# A nanobody against a bacterial HigA antitoxin

A methionine at the end of a helix, just before a glycine turn, lies at the center of the site considered here. The target is a bacterial addiction module antidote protein of the HigA family, and the binder is a nanobody. Every structure and outcome below comes from computational prediction rather than measurement.

Target sequence: MHIPANRPPTHPGKILKEEFLILMGITQQELANQLKMSYQRISEIVNEKRGISESTALRLAKFFDTSVEFWFNLQRACNLYYAQKKNLKY

Starting nanobody, numbered sequentially rather than by an antibody scheme: QVQLVESGGGLVQPRGSLRLSCAASGFISSFPAVSWYRQAPGKEREMVSTILIKNDFTNYSDSVKGRFTISRDNAKNTVYLHMNSLKPEDTAVYYCNARSRRYQPWGQGTQVTVSS

Predicted starting complex, target first:
């Protein structure tokens, strides 16, 4: 059975905000400092205006002690969803 | 599954000190982070302090900075919350949690009461 997905998957930026930053009490500025990234880049990710690059995924995985695949798979799900929506117009 | 058990609460006078313990049933080093939370009657649960196990990054809410210290002892599989200069507004049930996801069940917690 094939059921098309009608909702986008959760953006990795929302996961970062809600499952890591808020729960651990870490501000976006503090995360930017710890990852040696600009505040603007972190803010754009958290507000779902920017995806997570390979470089960012590696930094997040190292800092939070997650697998790199955790972040890659979240971003890949988003990428696949929008690619499928574009291709399913046939 | 590895469980965390809070202990060390009690009744203490203002400006007193208390040490809470968060003991793991397995290796504490298997967790990415351990956080302490507290909930006073009629209030929402709030984050108090976090330690990231691999890099020892520590973080504190503004209300406890300078008074509370989070630490860990891998040999005892325990994370501690050292509470100094306690105030009546620190009265709450304190919980520890080893996962970043909000879906992990909360334990019973340990009651801290700061008398006036």
């Amino acid at each position: 059975m094939h059921i098309p997905a009608n909702r986008p998957p959760t953006h990795p930026g929302k996961i970062l905000k809600e499952e890591f930053l808020i729960l651990m009490g870490i501000t976006q500025q503090e995360l930017a400092n710890q990852l040696k990234m600009s505040y603007q880049r972190i803010s754009e990710i958290v507000n779902e205006k920017r995806g997570i690059s390979e470089s960012t995924a590696l930094r997040l995985a190292k800092f939070f002690d997650t697998s790199v695949e955790f972040w890659f798979n979240l971003q890949r799900a988003c990428n696949l969803y929008y690619a499928q929506k574009k291709n399913l117009k046939y | 599954q590895v469980q965390l058990v809070e202990s060390g609460g009690g009744l203490v006078q203002p400006r007193g000190s208390l040490r809470l313990s968060c003991a793991a049933s397995g290796f504490i080093s298997s967790f990415p982070a351990v956080s302490w939370y507290r909930q006073a009657p009629g209030k929402e649960r709030e984050m108090v302090s976090t330690i990231l196990i691999k890099n020892d990054f520590t973080n504190y809410s503004d209300s406890v900075k300078g008074r509370f210290t989070i630490s860990r002892d891998n040999a005892k599989n325990t994370v501690y919350l050292h509470m100094n200069s306690l105030k009546p507004e620190d009265t709450a049930v304190y919980y520890c949690n080893a996962r970043s996801r909000r879906y992990q069940p909360w334990g019973q917690g340990t009651q801290v009461t700061v008398s006036s």

The target's Met24 initially rests against binder Met47, Thr50 and Leu52. Binder Tyr37, Thr50 and Asn59 hydrogen-bond to the target backbone from Leu23 to Gly25, while CDR2 also reaches Ile26, Glu30, Gln34, Phe63 and Asp65. Each round alters the running best, initially this design. All substitutions are in the binder.

## Round 1: A33I/K54T

Ala33 in CDR1 grazes the target's Met24, and Lys54 in CDR2 forms a salt bridge with its Asp65. The predicted effect of A33I/K54T is strongly unfavorable for binding. No reliable placement emerges. Isoleucine may crowd the methionine and threonine gives up the charge pair, but either could be responsible.

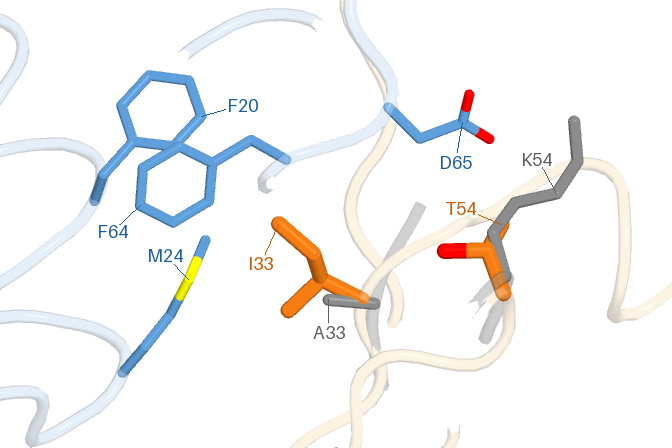
A33I/K54T near target Met24 and Asp65, with old side chains in gray, new ones in orange and target residues in blue. These views use one predicted model apiece and draw its polar contacts as dashes; only those that persist from model to model count as bonds in the text.

## Round 2: F57Y/R99H

Phe57 in CDR2 lies against the target's Ile26, Glu30, Gln34 and Phe63, whereas Arg99 in CDR3 has no lasting contact. The modeled interface of F57Y/R99H is likely better than that of the running best, and both substitutions are carried forward.

Tyr57 keeps all four neighbors, and His99 now meets target Leu23 and Met24. A hydroxyl plausibly suits the partly polar patch, and a compact ring may cover hydrophobic surface better than arginine does. The credit cannot be divided.

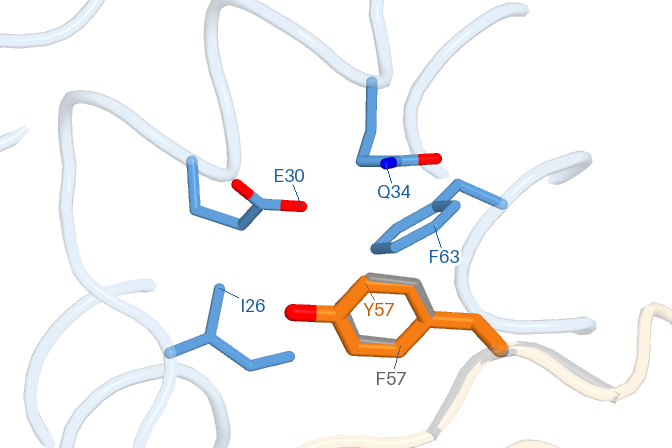
F57Y beside target Ile26, Glu30, Gln34 and Phe63.

## Round 3: N59L/H99W

Asn59 in CDR2 hydrogen-bonds to the backbone of target Met24 and Gly25, and His99 covers Leu23 and Met24. In simulations, N59L/H99W binds far less favorably than the running best. Its position is uncertain. Leucine cannot supply those hydrogen bonds, and tryptophan may be too large, though neither is tested alone.

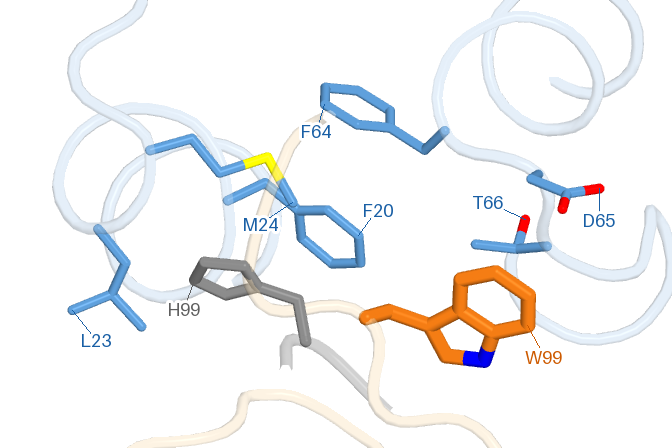
H99W near target Phe20, Leu23 and Met24.

## Round 4: T50Q/Y57G

Thr50 in CDR2 touches the target's Met24 and hydrogen-bonds to its backbone, while Tyr57 spans the patch from Ile26 to Phe63. When T50Q/Y57G is modeled, the complex is greatly destabilized. No dependable arrangement is found. Glycine removes a broad packing surface, and glutamine may overreach a bond that short threonine makes easily.

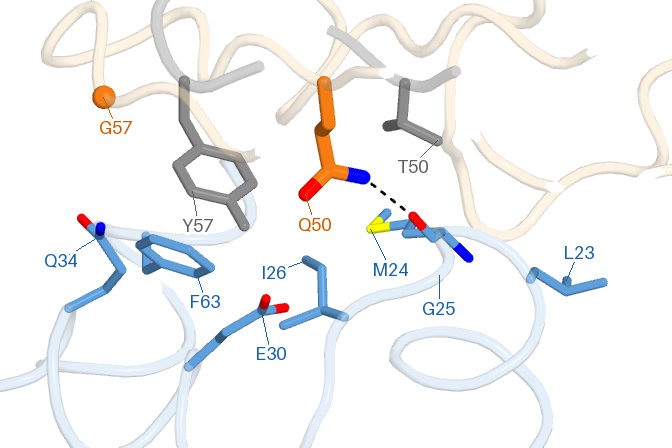
T50Q/Y57G near target Met24, Ile26, Glu30, Gln34 and Phe63.

## Round 5: N59D

N59D changes only the amide that bonds to the backbone of target Met24 and Gly25. Its predicted effect on binding is strongly unfavorable. The nanobody has no well-defined position. Aspartate matches asparagine in shape but, like leucine, cannot donate a side-chain hydrogen bond, which suggests that the backbone carbonyls here need a donor.

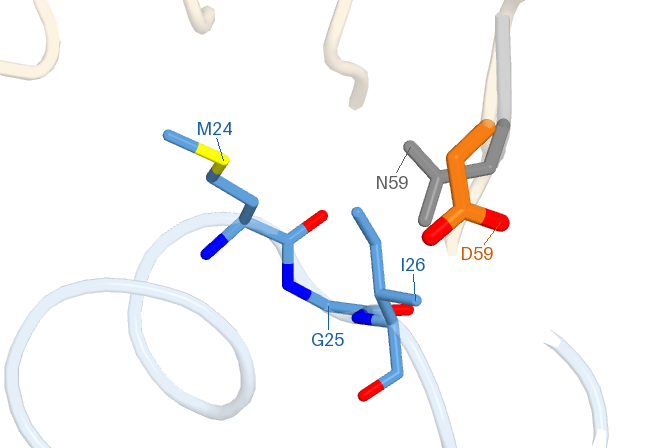
N59D, laid onto the earlier design's pose, beside target Met24, Gly25 and Ile26.

## Round 6: P32R

Pro32 in CDR1 only brushes the target's Phe64 and Asp65. With P32R, the predicted interface is better than that of the running best, and the substitution is kept.

Arg32 reaches target Thr66, and binder Leu52 firms up its contact with Met24. The long side chain probably extends the interface at its rim. Nearby Asp65 may also welcome a positive charge, although no salt bridge from Arg32 appears.

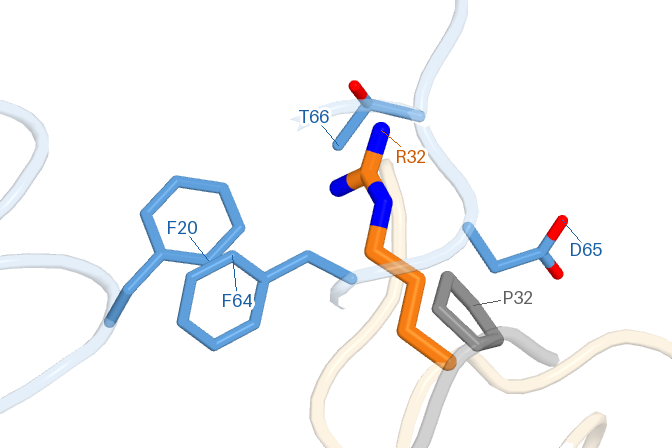
P32R near target Phe20, Phe64, Asp65 and Thr66.

## Round 7: L52F/R101H

Leu52 in CDR2 sits against target Met24 and Phe63, and Arg101 in CDR3 has no stable partner. L52F/R101H is computed to bind much less favorably than the running best.

His101 also lacks a partner, while Phe52 adds contacts with target Ile26 and Phe64. However, binder Ala33 loses Met24, Tyr57 loses Ile26, and Asn55 loses its hydrogen bond to the Phe63 backbone. The ring seems to wedge its neighbors away, though a contribution from R101H cannot be excluded.

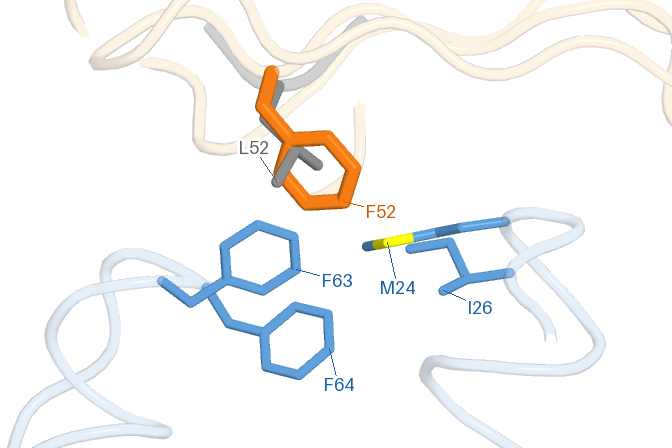
L52F among target Met24, Ile26, Phe63 and Phe64.

## Round 8: A33W/L52Y

Ala33 and Leu52 both rest on the target's Met24, and Leu52 also meets Phe63. Modeling A33W/L52Y leaves the complex severely destabilized. No trustworthy binding mode results. Two large rings probably overfill the space around the methionine, consistent with the earlier enlargements at these positions.

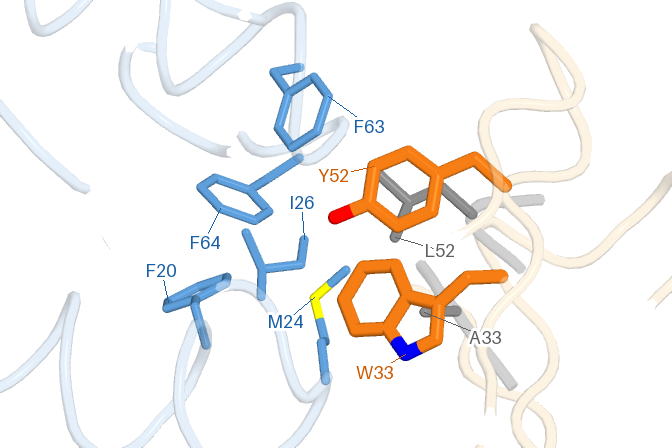
A33W/L52Y near target Phe20, Met24, Ile26, Phe63 and Phe64.

## Round 9: F31I

Phe31 in CDR1 makes no persistent contact with the target. The predicted effect of F31I is about neutral, and the running best is unchanged. Ile31 also stays clear, so exchanging one hydrophobic side chain for another here probably matters little to the interface.

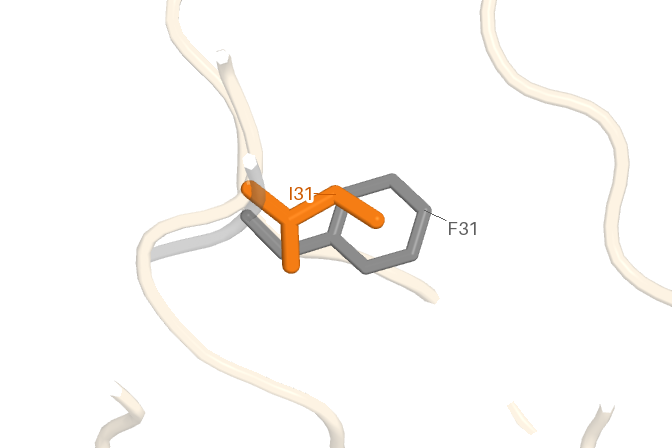
F31I, with no target residue close enough to be drawn.

## Round 10: Y57L

In the running best, Tyr57 contacts target Ile26, Glu30, Gln34 and Phe63 and also hydrogen-bonds to Glu30. The modeled interface for Y57L is likely far worse. The docking becomes uncertain. Leucine lacks both the hydroxyl and the flat ring, and since phenylalanine covers the same patch in the starting design, the ring is probably the greater loss.

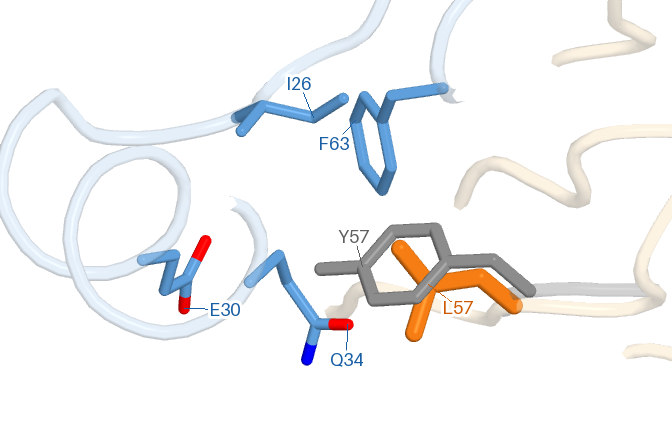
Y57L beside target Ile26, Glu30, Gln34 and Phe63.

## Round 11: N55D

Asn55 in CDR2 hydrogen-bonds to the backbone of the target's Phe63. In simulations, N55D binds far less favorably than the running best. No convincing complex forms. Carbonyls at the end of a helix call for a donor, and a carboxylate would probably be repelled instead.

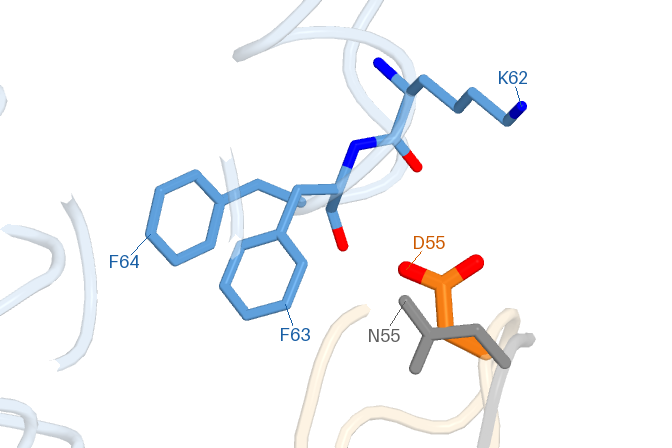
N55D, laid onto the earlier design's pose, near target Lys62, Phe63 and Phe64.

## Round 12: S35K

Ser35 in CDR1 lies just within reach of target Leu23 and Met24. When S35K is modeled, the complex is strongly destabilized.

Lys35 makes no firmer contact. Meanwhile, binder Met47 loses its packing on Met24, Asn59 its bond to the Met24 backbone, and Tyr57 its bond to Glu30. A long, charged side chain beside this hydrophobic pair apparently disturbs the seating of the nanobody.

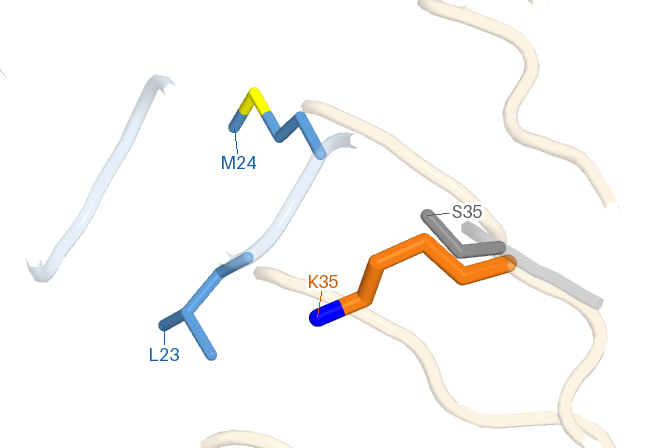
S35K beside target Leu23 and Met24.

## Round 13: N55Y

N55Y puts an aromatic ring in place of the amide bonded to the target's Phe63 backbone. The computed effect is strongly unfavorable for binding. The model cannot place the nanobody with confidence. Tyrosine can donate a hydrogen bond, but its hydroxyl probably lies too far out to replace that of the short amide.

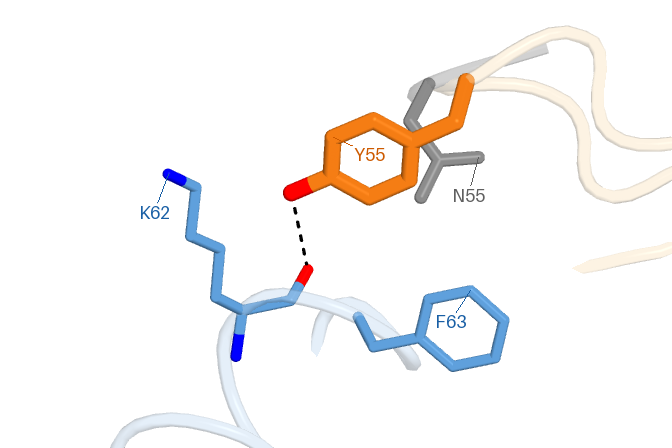
N55Y near target Lys62 and Phe63.

## Round 14: S35R

S35R again replaces the serine that skims target Leu23 and Met24. Its predicted interface is much worse than that of the running best.

Arg35 does contact Leu23 and hydrogen-bond to its backbone. Yet binder Met47 and Asn59 lose the same Met24 interactions as with lysine, and Arg32 leaves Thr66. Both results suggest that a long cationic residue here displaces more than it contributes.

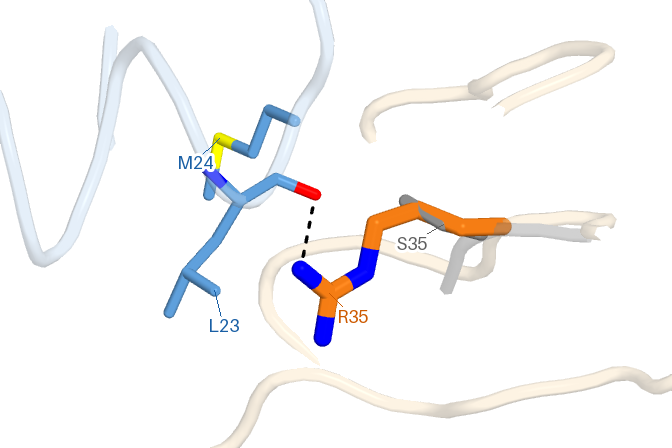
S35R beside target Leu23 and Met24.

## Round 15: N55L

N55L exchanges the asparagine bonded to the target's Phe63 backbone for a nonpolar residue of similar size. The variant is predicted to bind far less favorably than the running best. Leu55 lies against Phe63, but the hydrogen bond is gone. Together with aspartate and tyrosine, this points to a need for a short, neutral donor.

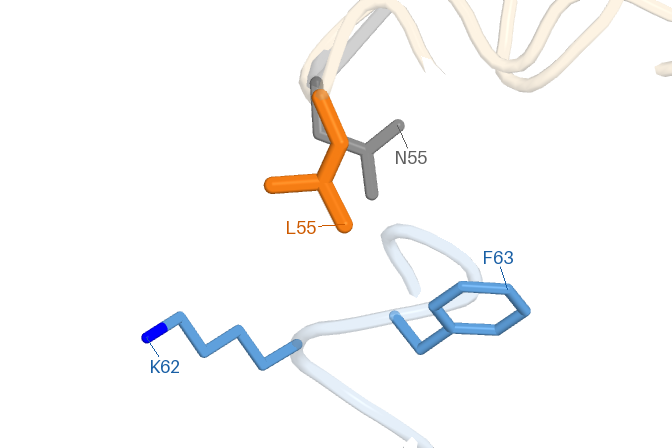
N55L near target Lys62 and Phe63.

## Round 16: H99L

His99 covers both Leu23 and Met24 of the target. When H99L is modeled, the complex is destabilized.

Leu99 retains only Met24, and binder Ala33 loses its contact with that residue. Arg32 gains packing and a backbone hydrogen bond at target Phe64, evidently without compensating. Histidine's small, flat ring may span the two side chains better than a branched leucine.

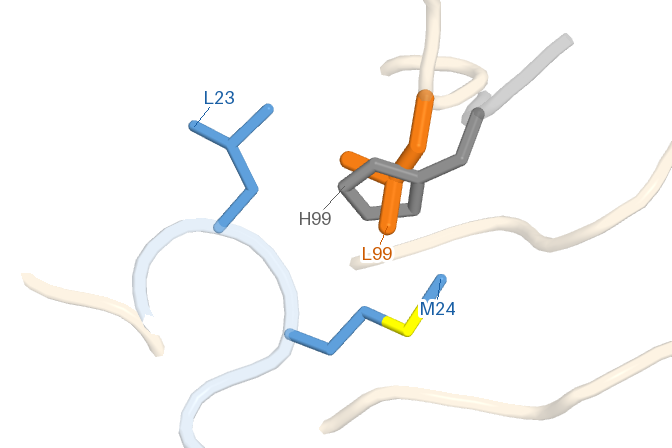
H99L beside target Leu23 and Met24.

## Round 17: Y57I

Y57I replaces the tyrosine that bonds to target Glu30 and lies across Ile26, Gln34 and Phe63. The predicted effect is strongly unfavorable for binding. No settled orientation emerges. As with leucine, hydrophobicity alone seems unable to replace an aromatic face.

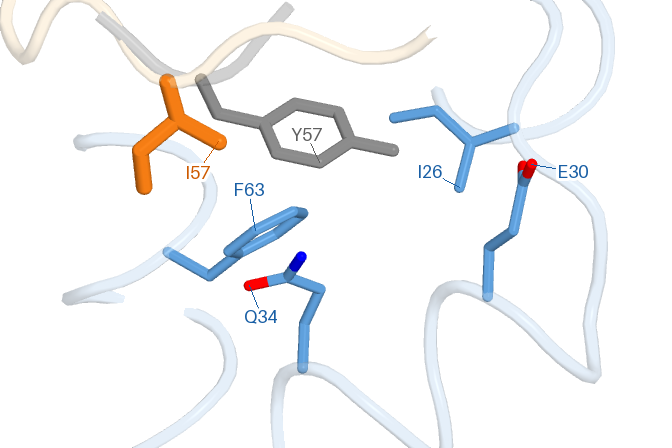
Y57I beside target Ile26, Glu30, Gln34 and Phe63.

## Round 18: A33G

The methyl group of Ala33 presses against the target's Met24. The modeled interface for A33G is likely better than that of the running best, and the substitution is carried forward.

Gly33 has no lasting target contact, so the contacts do not explain the gain. Glycine may relieve crowding or let CDR1 relax, which would fit the poor predictions for the pairs containing isoleucine or tryptophan here.

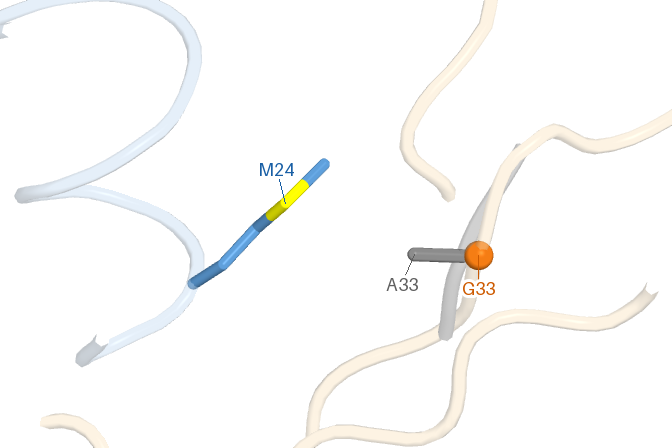
A33G beside target Met24.

## Round 19: R32Y

Arg32 now lies along the target's Asp65 and Thr66. In simulations, R32Y binds much less favorably than the running best.

Tyr32 keeps Thr66 and trades Asp65 for Phe20, while binder Leu52 gains target Phe64 and Arg101 gains Phe70. These additions do not account for the decline. A flexible, positive side chain may simply suit the acidic rim better.

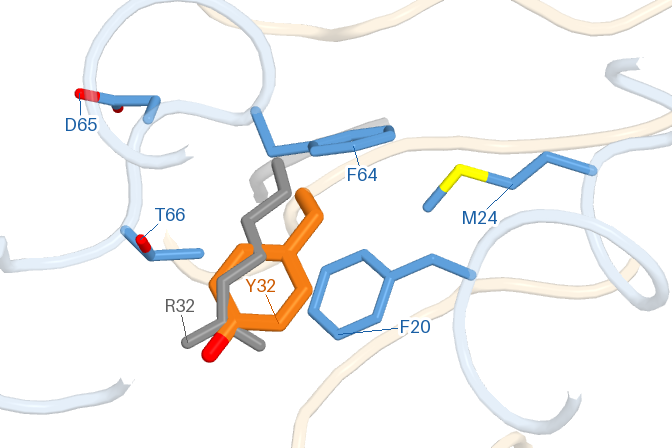
R32Y near target Phe20, Met24, Phe64, Asp65 and Thr66.

## The resulting design

The best design overall is that of round 18, carrying P32R/A33G/F57Y/R99H. Its interface is confidently modeled, and it is predicted to bind far better than the starting nanobody.

Final sequence: QVQLVESGGGLVQPRGSLRLSCAASGFISSFRGVSWYRQAPGKEREMVSTILIKNDYTNYSDSVKGRFTISRDNAKNTVYLHMNSLKPEDTAVYYCNAHSRRYQPWGQGTQVTVSS

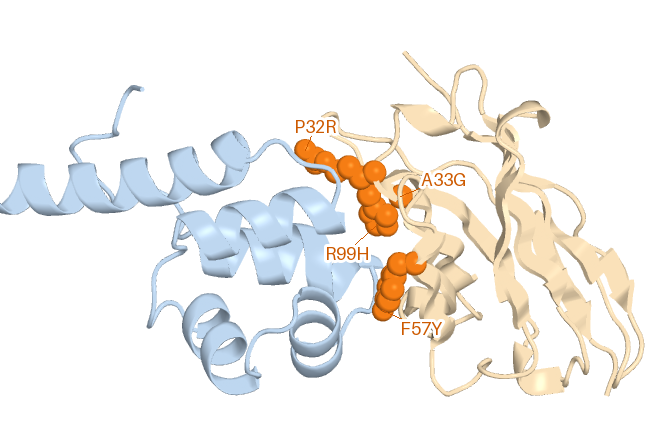
The whole final complex, with the target in pale blue, the binder in pale orange and side chains that differ from the start as orange spheres.

## What the target wants from a binder

The predictions favor a close, uncrowded fit around target Leu23 and Met24. Binder Met47, Thr50, Leu52 and His99 supply the packing, with glycine at position 33 and serine at 35 leaving room. They disfavor long cationic residues at 35 and, less certainly because those substitutions come in pairs, bulky ones at 33 and 52.

They also favor well-placed hydrogen bonds to the target backbone: binder Tyr37 to Leu23, Thr50 to Met24, Asn59 to Met24 and Gly25, and Asn55 to Phe63. Both asparagines are best retained, since even the similarly shaped aspartate is predicted to bind far worse.

For the target's Ile26, Glu30, Gln34 and Phe63 patch, the models prefer an aromatic ring at binder position 57 to an aliphatic side chain, with tyrosine adding a bond to Glu30. At the Asp65 and Thr66 rim, they favor arginine at 32 over proline or tyrosine, alongside the retained Lys54. New contacts that displace these established interactions are best avoided.